Editing a minibinder against a DUF2383 domain-containing protein

The starting design is a 63-residue helical minibinder that lies against the helices of its target, a DUF2383 domain-containing protein from Bacillota. All structures and outcomes here are computed predictions, with no experimental test.

Target sequence: MYKIKVGKSFESLYELVKCYSYYLRGDIQMDNTAIVVELNQLLKGTHMGIGIFEDLEGKLQSERLKKEFHGLLDKLKMHAHSLSALIQTCGGDPVESAGWKGMVTDAVEMLKNLMITSDKQVLEEAVKNMKMAQKALHAFDEKHLVLNDQMKKTMRIMQEDYESMYHMLHKYLIEFQ

Starting binder sequence: DEDRLVDDLSNVDIDDMDLEEFQRRAEIVARHPDPILRRALERGDRRALSAYAILLFYYLIFG

The binder's fourth helix supplies most of the interface. Its Ile54, Phe57 and Tyr58 gather around target Met132, while its Arg46 forms salt bridges with target Glu124 and Glu125. Alongside, the binder's loop around Ile14 and its second helix cover target Lys131 and Lys135. Each step edits the running best, initially this design, and is compared with it.

1. Which way, if any, does I54F move binding? Result: predicted binding deteriorates sharply. Binder Ile54, in helix 4, rests against target Lys128 and Met132. With phenylalanine there, the binder has no reliable placement, perhaps because the rigid ring is too bulky for that space.

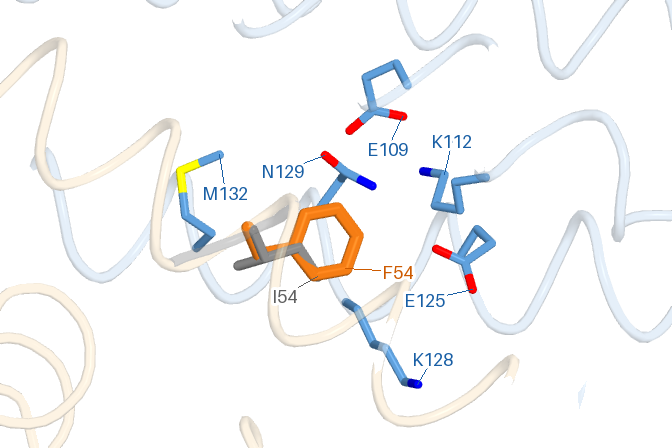
I54F overlaid on the earlier pose near target Lys128 and Met132, with the old side chain gray, the new one orange and target residues blue. Here and below, any dashes link polar atoms that lie close in one sampled model; the discussion ignores those that don't recur across predictions.

2. Gain, loss or no change from L60K? Result: a large predicted loss. Binder Leu60, late in helix 4, touches target Lys101 and Val104, with a backbone hydrogen bond to the former. The variant finds no convincing fit. A positive charge may be unwelcome beside target Lys101 in this particular arrangement.

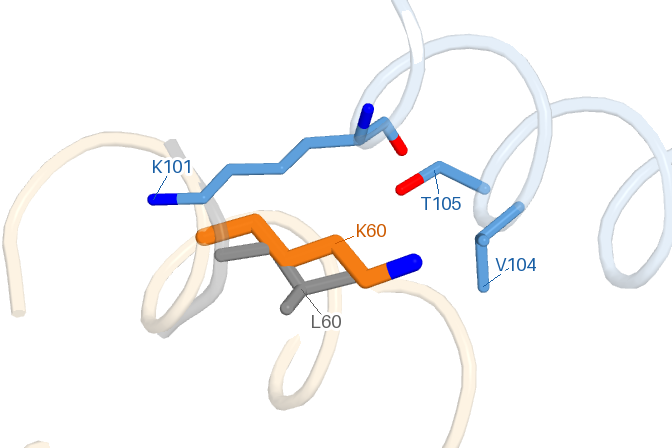
L60K overlaid on the earlier pose, with target Lys101, Val104 and Thr105.

3. Is binding enhanced by D15E+L19R+R46Y+L60D? Result: no, it is predicted to be greatly diminished. Binder Asp15 hydrogen-bonds to target Tyr166 from the loop, Leu19 and Leu60 provide nonpolar packing from helices 2 and 4, and Arg46 pairs with target glutamates. The variant cannot be placed reliably. Lost salt bridges or new charges could contribute, but the edits cannot be separated.

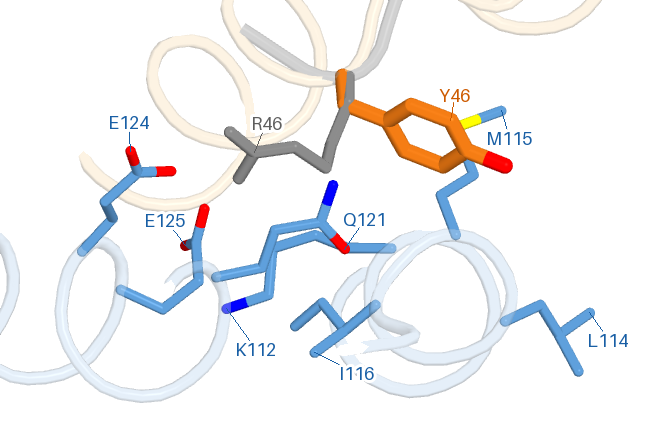
R46Y overlaid on the earlier pose, with target Met115, Glu124 and Glu125.

4. In which direction, if any, does A53I shift binding? Result: predicted binding improves, and this becomes the running best. Binder Ala53, in helix 4, only grazes target Val108, Glu109 and Lys112. Isoleucine nestles against target Met110, Leu111 and Leu114, and binder Leu56 also reaches Met110. The larger side chain probably fills a hydrophobic gap. Neighbouring contacts shift too, leaving binder Leu60 on target Met103.

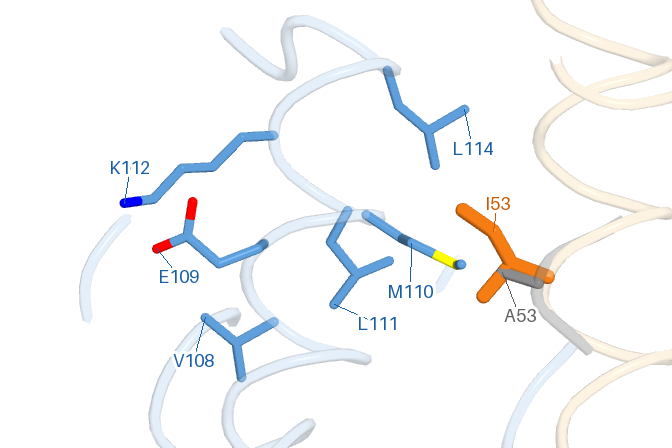
A53I with target Met110, Leu111 and Leu114.

5. Gain, loss or no change from D15E+L49E+I61N+F62S? Result: a heavy predicted loss. At the end of helix 4, binder Ile61 meets target Met48 and Trp100, among others, and binder Phe62 meets target Gln41, Leu42 and Ala136. No dependable complex emerges. Small polar replacements plausibly strip away this packing, though the edits at binder Asp15 and the lightly engaged Leu49 may share the blame.

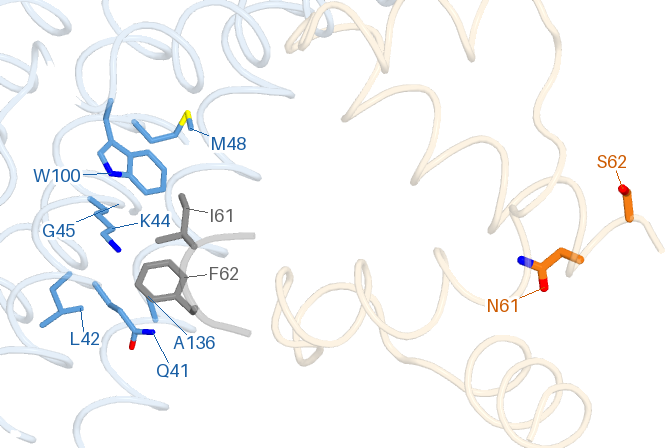
I61N+F62S overlaid on the earlier pose, with target Gln41, Met48 and Ala136.

6. Does L19F+L41A+I53F+L60M enhance binding? Result: no, modelled binding is much diminished. Rings replace binder Leu19, beside target His138 and Ala139, and binder Ile53, on the hydrophobic patch. In helix 3, alanine shortens binder Leu41, which touches target Asn113. The binder's position becomes uncertain, possibly through crowding, although no single edit is isolated.

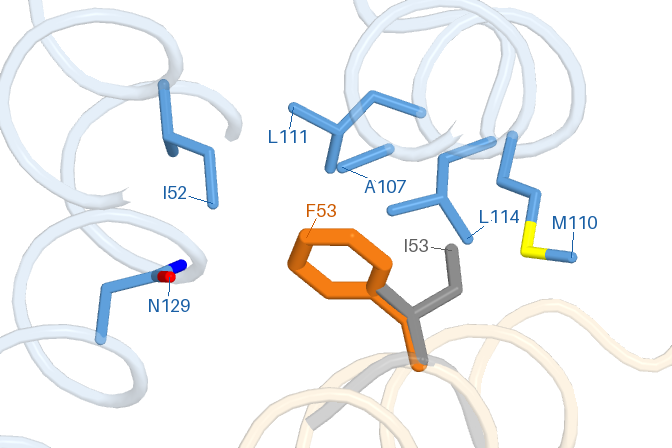
I53F overlaid on the earlier pose, with target Met110, Leu111 and Leu114.

7. How, if at all, does binding change with L19A+R46E+I53M+F57M? Result: it is predicted to deteriorate severely. Binder Arg46 now hydrogen-bonds to the backbone of target Leu114, a role glutamate is ill suited to. The other edits trim binder Leu19 and put flexible methionines at two positions facing target Met110. Any of these could explain why no clear binding mode remains.

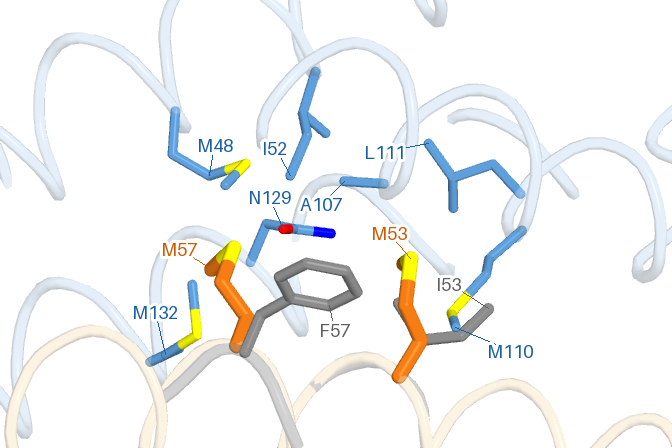
I53M+F57M overlaid on the earlier pose, with target Met48, Met110 and Leu111.

8. Gain, loss or no change from D15I+M17E+D18L+L41F? Result: a large computed loss. In the binder's loop, Asp15 hydrogen-bonds to target Tyr166, while Met17 makes a backbone hydrogen bond to target Lys135 and Asp18 brushes it. The variant has no trustworthy placement. Hydrophobic replacements for the aspartates may suit this lysine-rich surface poorly, but M17E and L41F could also matter.

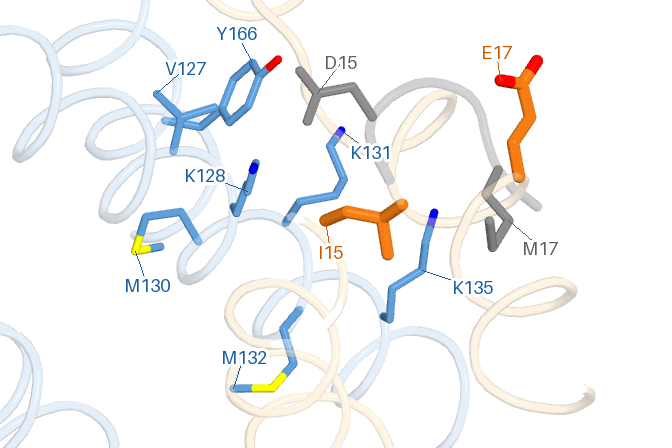
D15I+M17E overlaid on the earlier pose, with target Lys131, Lys135 and Tyr166.

9. Is binding enhanced by F22I? Result: no, predicted binding is diminished. At binder position 22, in helix 2, both side chains touch target Met132 and Lys135. The binder's loop gains contacts, including a salt bridge from Asp15 to target Lys131. However, binder Tyr52 leaves target Met110 and binder Phe57 leaves target Met48 and Met103, which may outweigh those gains here.

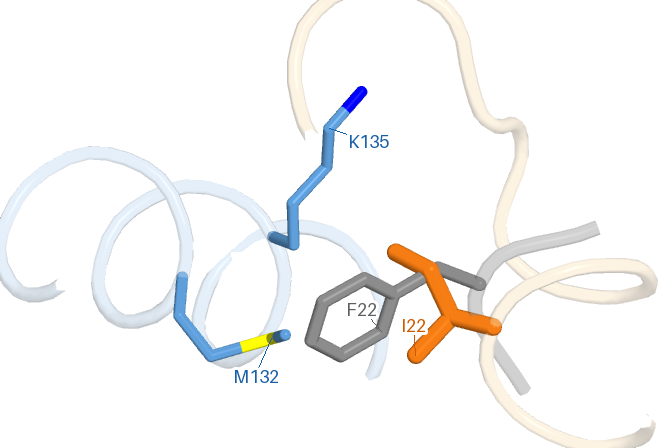
F22I with target Met132 and Lys135.

10. Which way, if any, does M17Q+D18Q+F22T+R46V move binding? Result: modelled binding deteriorates steeply. Besides two loop changes near target Lys135, the binder gives up the Phe22 ring against target Met132 and the Arg46 side chain that reaches target Leu114. No credible fit remains, possibly because the shorter replacements weaken both patches together.

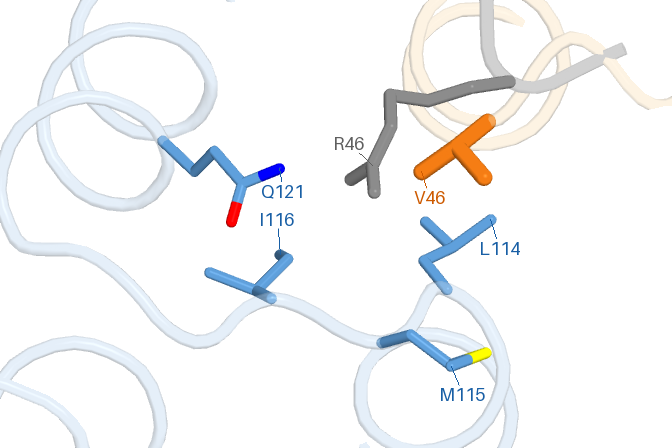
R46V with target Leu114, Met115 and Gln121.

11. Gain, loss or no change from L19V? Result: a predicted loss. Valine at binder position 19 keeps target Lys135, His138 and Ala139 but no longer reaches Glu142. Binder Ile14 gains a backbone hydrogen bond, yet binder Ser50 and Tyr52 lose packing, and binder Phe57 trades target Met48 for Ile52. The cost may lie in how this version of helix 4 resettles.

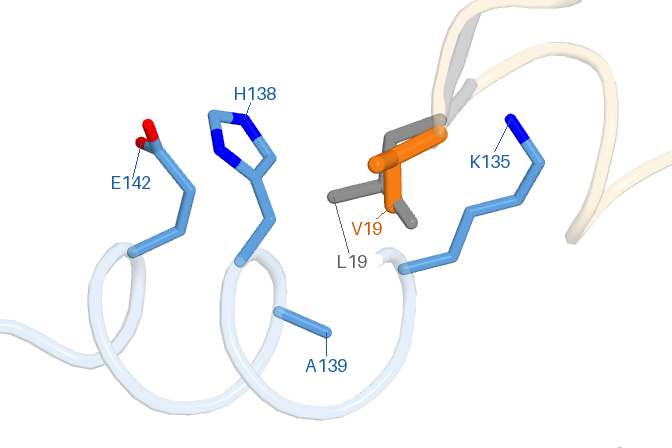
L19V with target Lys135, His138, Ala139 and Glu142.

12. Does P33A enhance binding? Result: no, it is expected to be far weaker. Binder Pro33, in helix 3, has no persistent target contact, so contacts do not explain why the variant lacks a reliable placement. Proline's rigidity may help shape the binder itself.

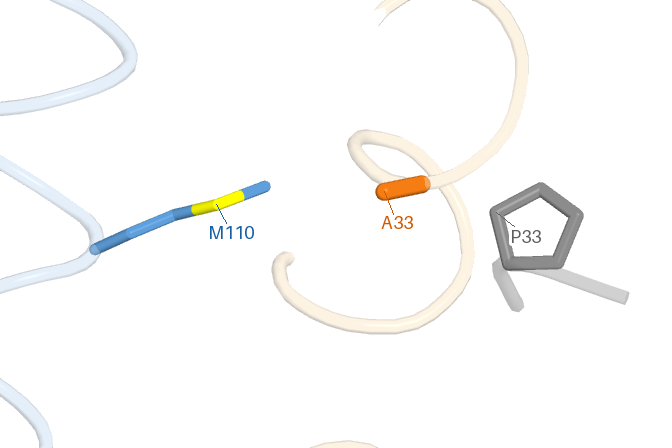
P33A overlaid on the earlier pose, with target Met110.

13. In which direction, if any, does I14E shift binding? Result: predicted binding deteriorates. Binder Ile14 leans on target Lys131, whereas glutamate only skims Lys128 and Lys131, and binder Asp15 loses its hydrogen bond to target Tyr166. Packing against the lysine's hydrocarbon stem seems more useful here than offering an opposite charge.

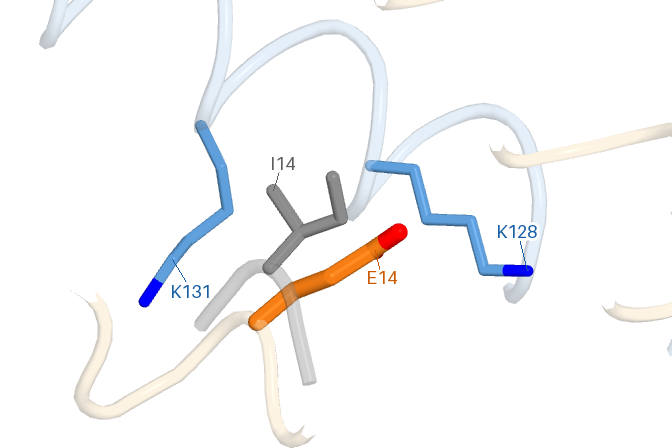
I14E with target Lys128 and Lys131.

14. Gain, loss or no change from L49W? Result: a major predicted loss. Binder Leu49, in helix 4, makes only glancing contact with target Asn113 and Leu114. Tryptophan leaves the complex poorly defined, which suggests that light contact need not mean room for a large ring.

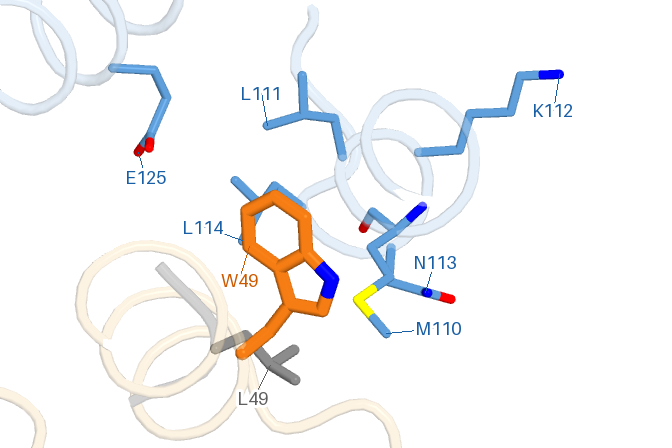
L49W overlaid on the earlier pose, with target Asn113 and Leu114.

15. Is binding enhanced by L19V+F22I+F57N+L60K? Result: yes, predicted binding is greatly enhanced, and all four edits join A53I in the running best. Binder Val19 retains only target Ala139, and binder Asn57 only target Met48. Binder Ile22 still meets target Met132 and Lys135, and binder Lys60 stays on target Met103. In the binder's loop, Ile14 adds packing with target Met132 and Lys135, and Asp15 forms a salt bridge with target Lys131, while binder Tyr58 and Ile61 shed some contacts. Three of these edits hurt individually (L60K on the starting design), and F57N is never tried alone. Smaller side chains may jointly let the binder settle better, but the contacts do not fully explain the gain.

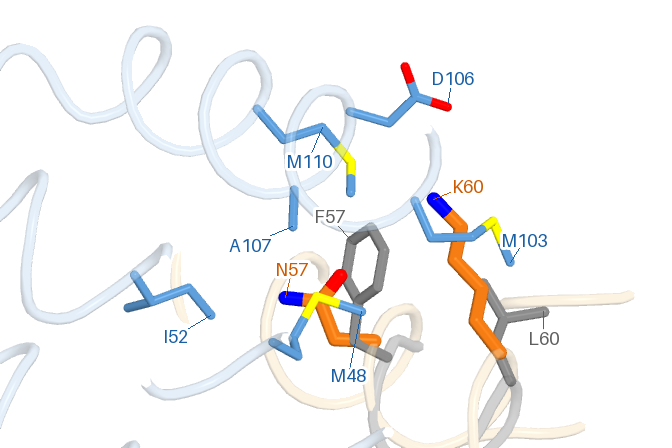
F57N+L60K with target Met48, Met103 and Met110.

16. How, if at all, does binding change with L37K? Result: predicted binding is essentially unaltered, and the edit is not kept. At binder position 37, in helix 3, leucine and lysine both merely brush target Asn113, so this spot probably contributes little to the interface.

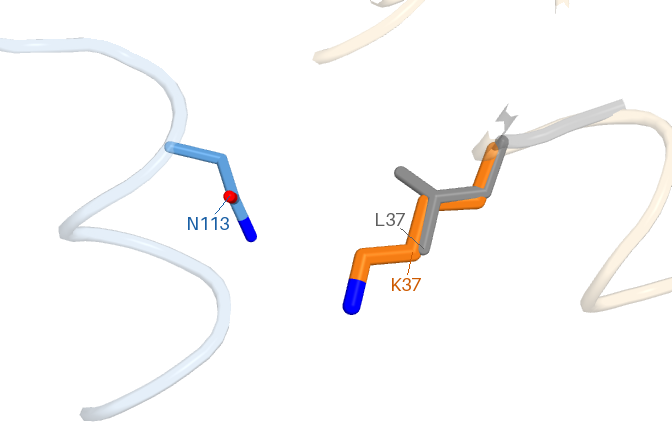
L37K with target Asn113.

17. Gain, loss or no change from D34E? Result: a large predicted loss. Binder Asp34, in helix 3, makes no lasting target contact, yet lengthening it by one carbon leaves no convincing complex. The contacts offer no explanation, though aspartate might support the local fold.

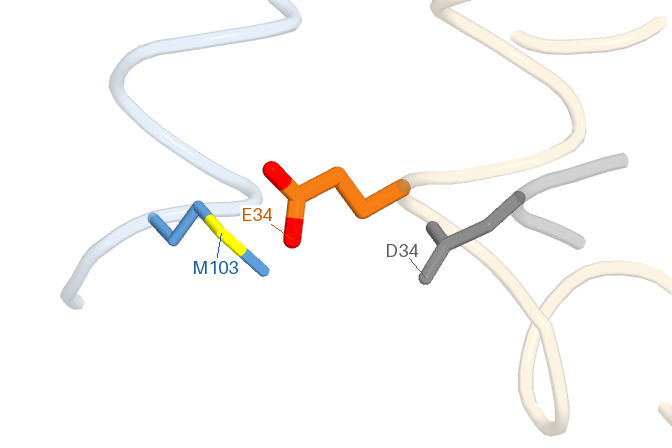
D34E with target Met103.

The overall best design comes from step 15 and carries L19V+F22I+A53I+F57N+L60K. It is predicted to bind far better than the start, with a confidently modelled interface.

Final binder sequence: DEDRLVDDLSNVDIDDMDVEEIQRRAEIVARHPDPILRRALERGDRRALSAYIILLNYYKIFG

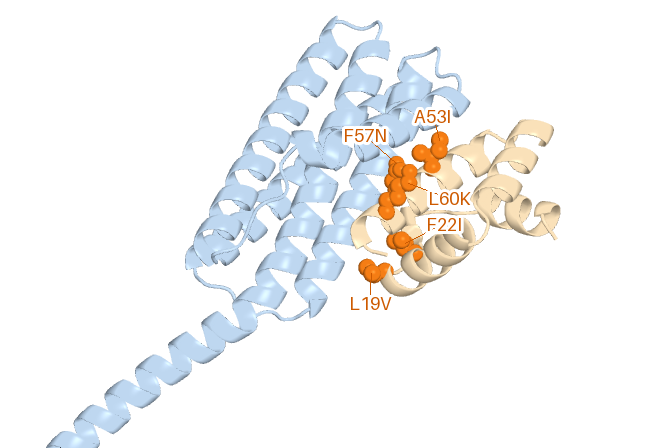
The whole final complex, with the target pale blue, the binder pale orange and side chains that differ from the start as orange spheres.

What does this target want? The predictions favor a largely hydrophobic face on binder helix 4. The clearest preference is isoleucine at 53, against target Met110, Leu111 and Leu114. Binder Ile54 and Tyr58 cover target Met132, and binder Ile61 and Phe62 extend the packing toward target Gln41. Polar side chains complete this face, with binder Arg46 hydrogen-bonding to the backbone of target Leu114, and binder Ser50 to target Glu125 and Lys128.

Around target Lys131 and Lys135, the predictions favor a binder loop with a nonpolar side chain at 14, aspartate at 15 and backbone groups available for hydrogen bonds. Binder Val19, Ile22, Asn57 and Lys60 are favored as a set and are best kept together. The changes to avoid in the binder are bulky rings at 49 and 54, glutamate at 14, and casual edits to Pro33 or Asp34, which appear to matter without steadily touching the target.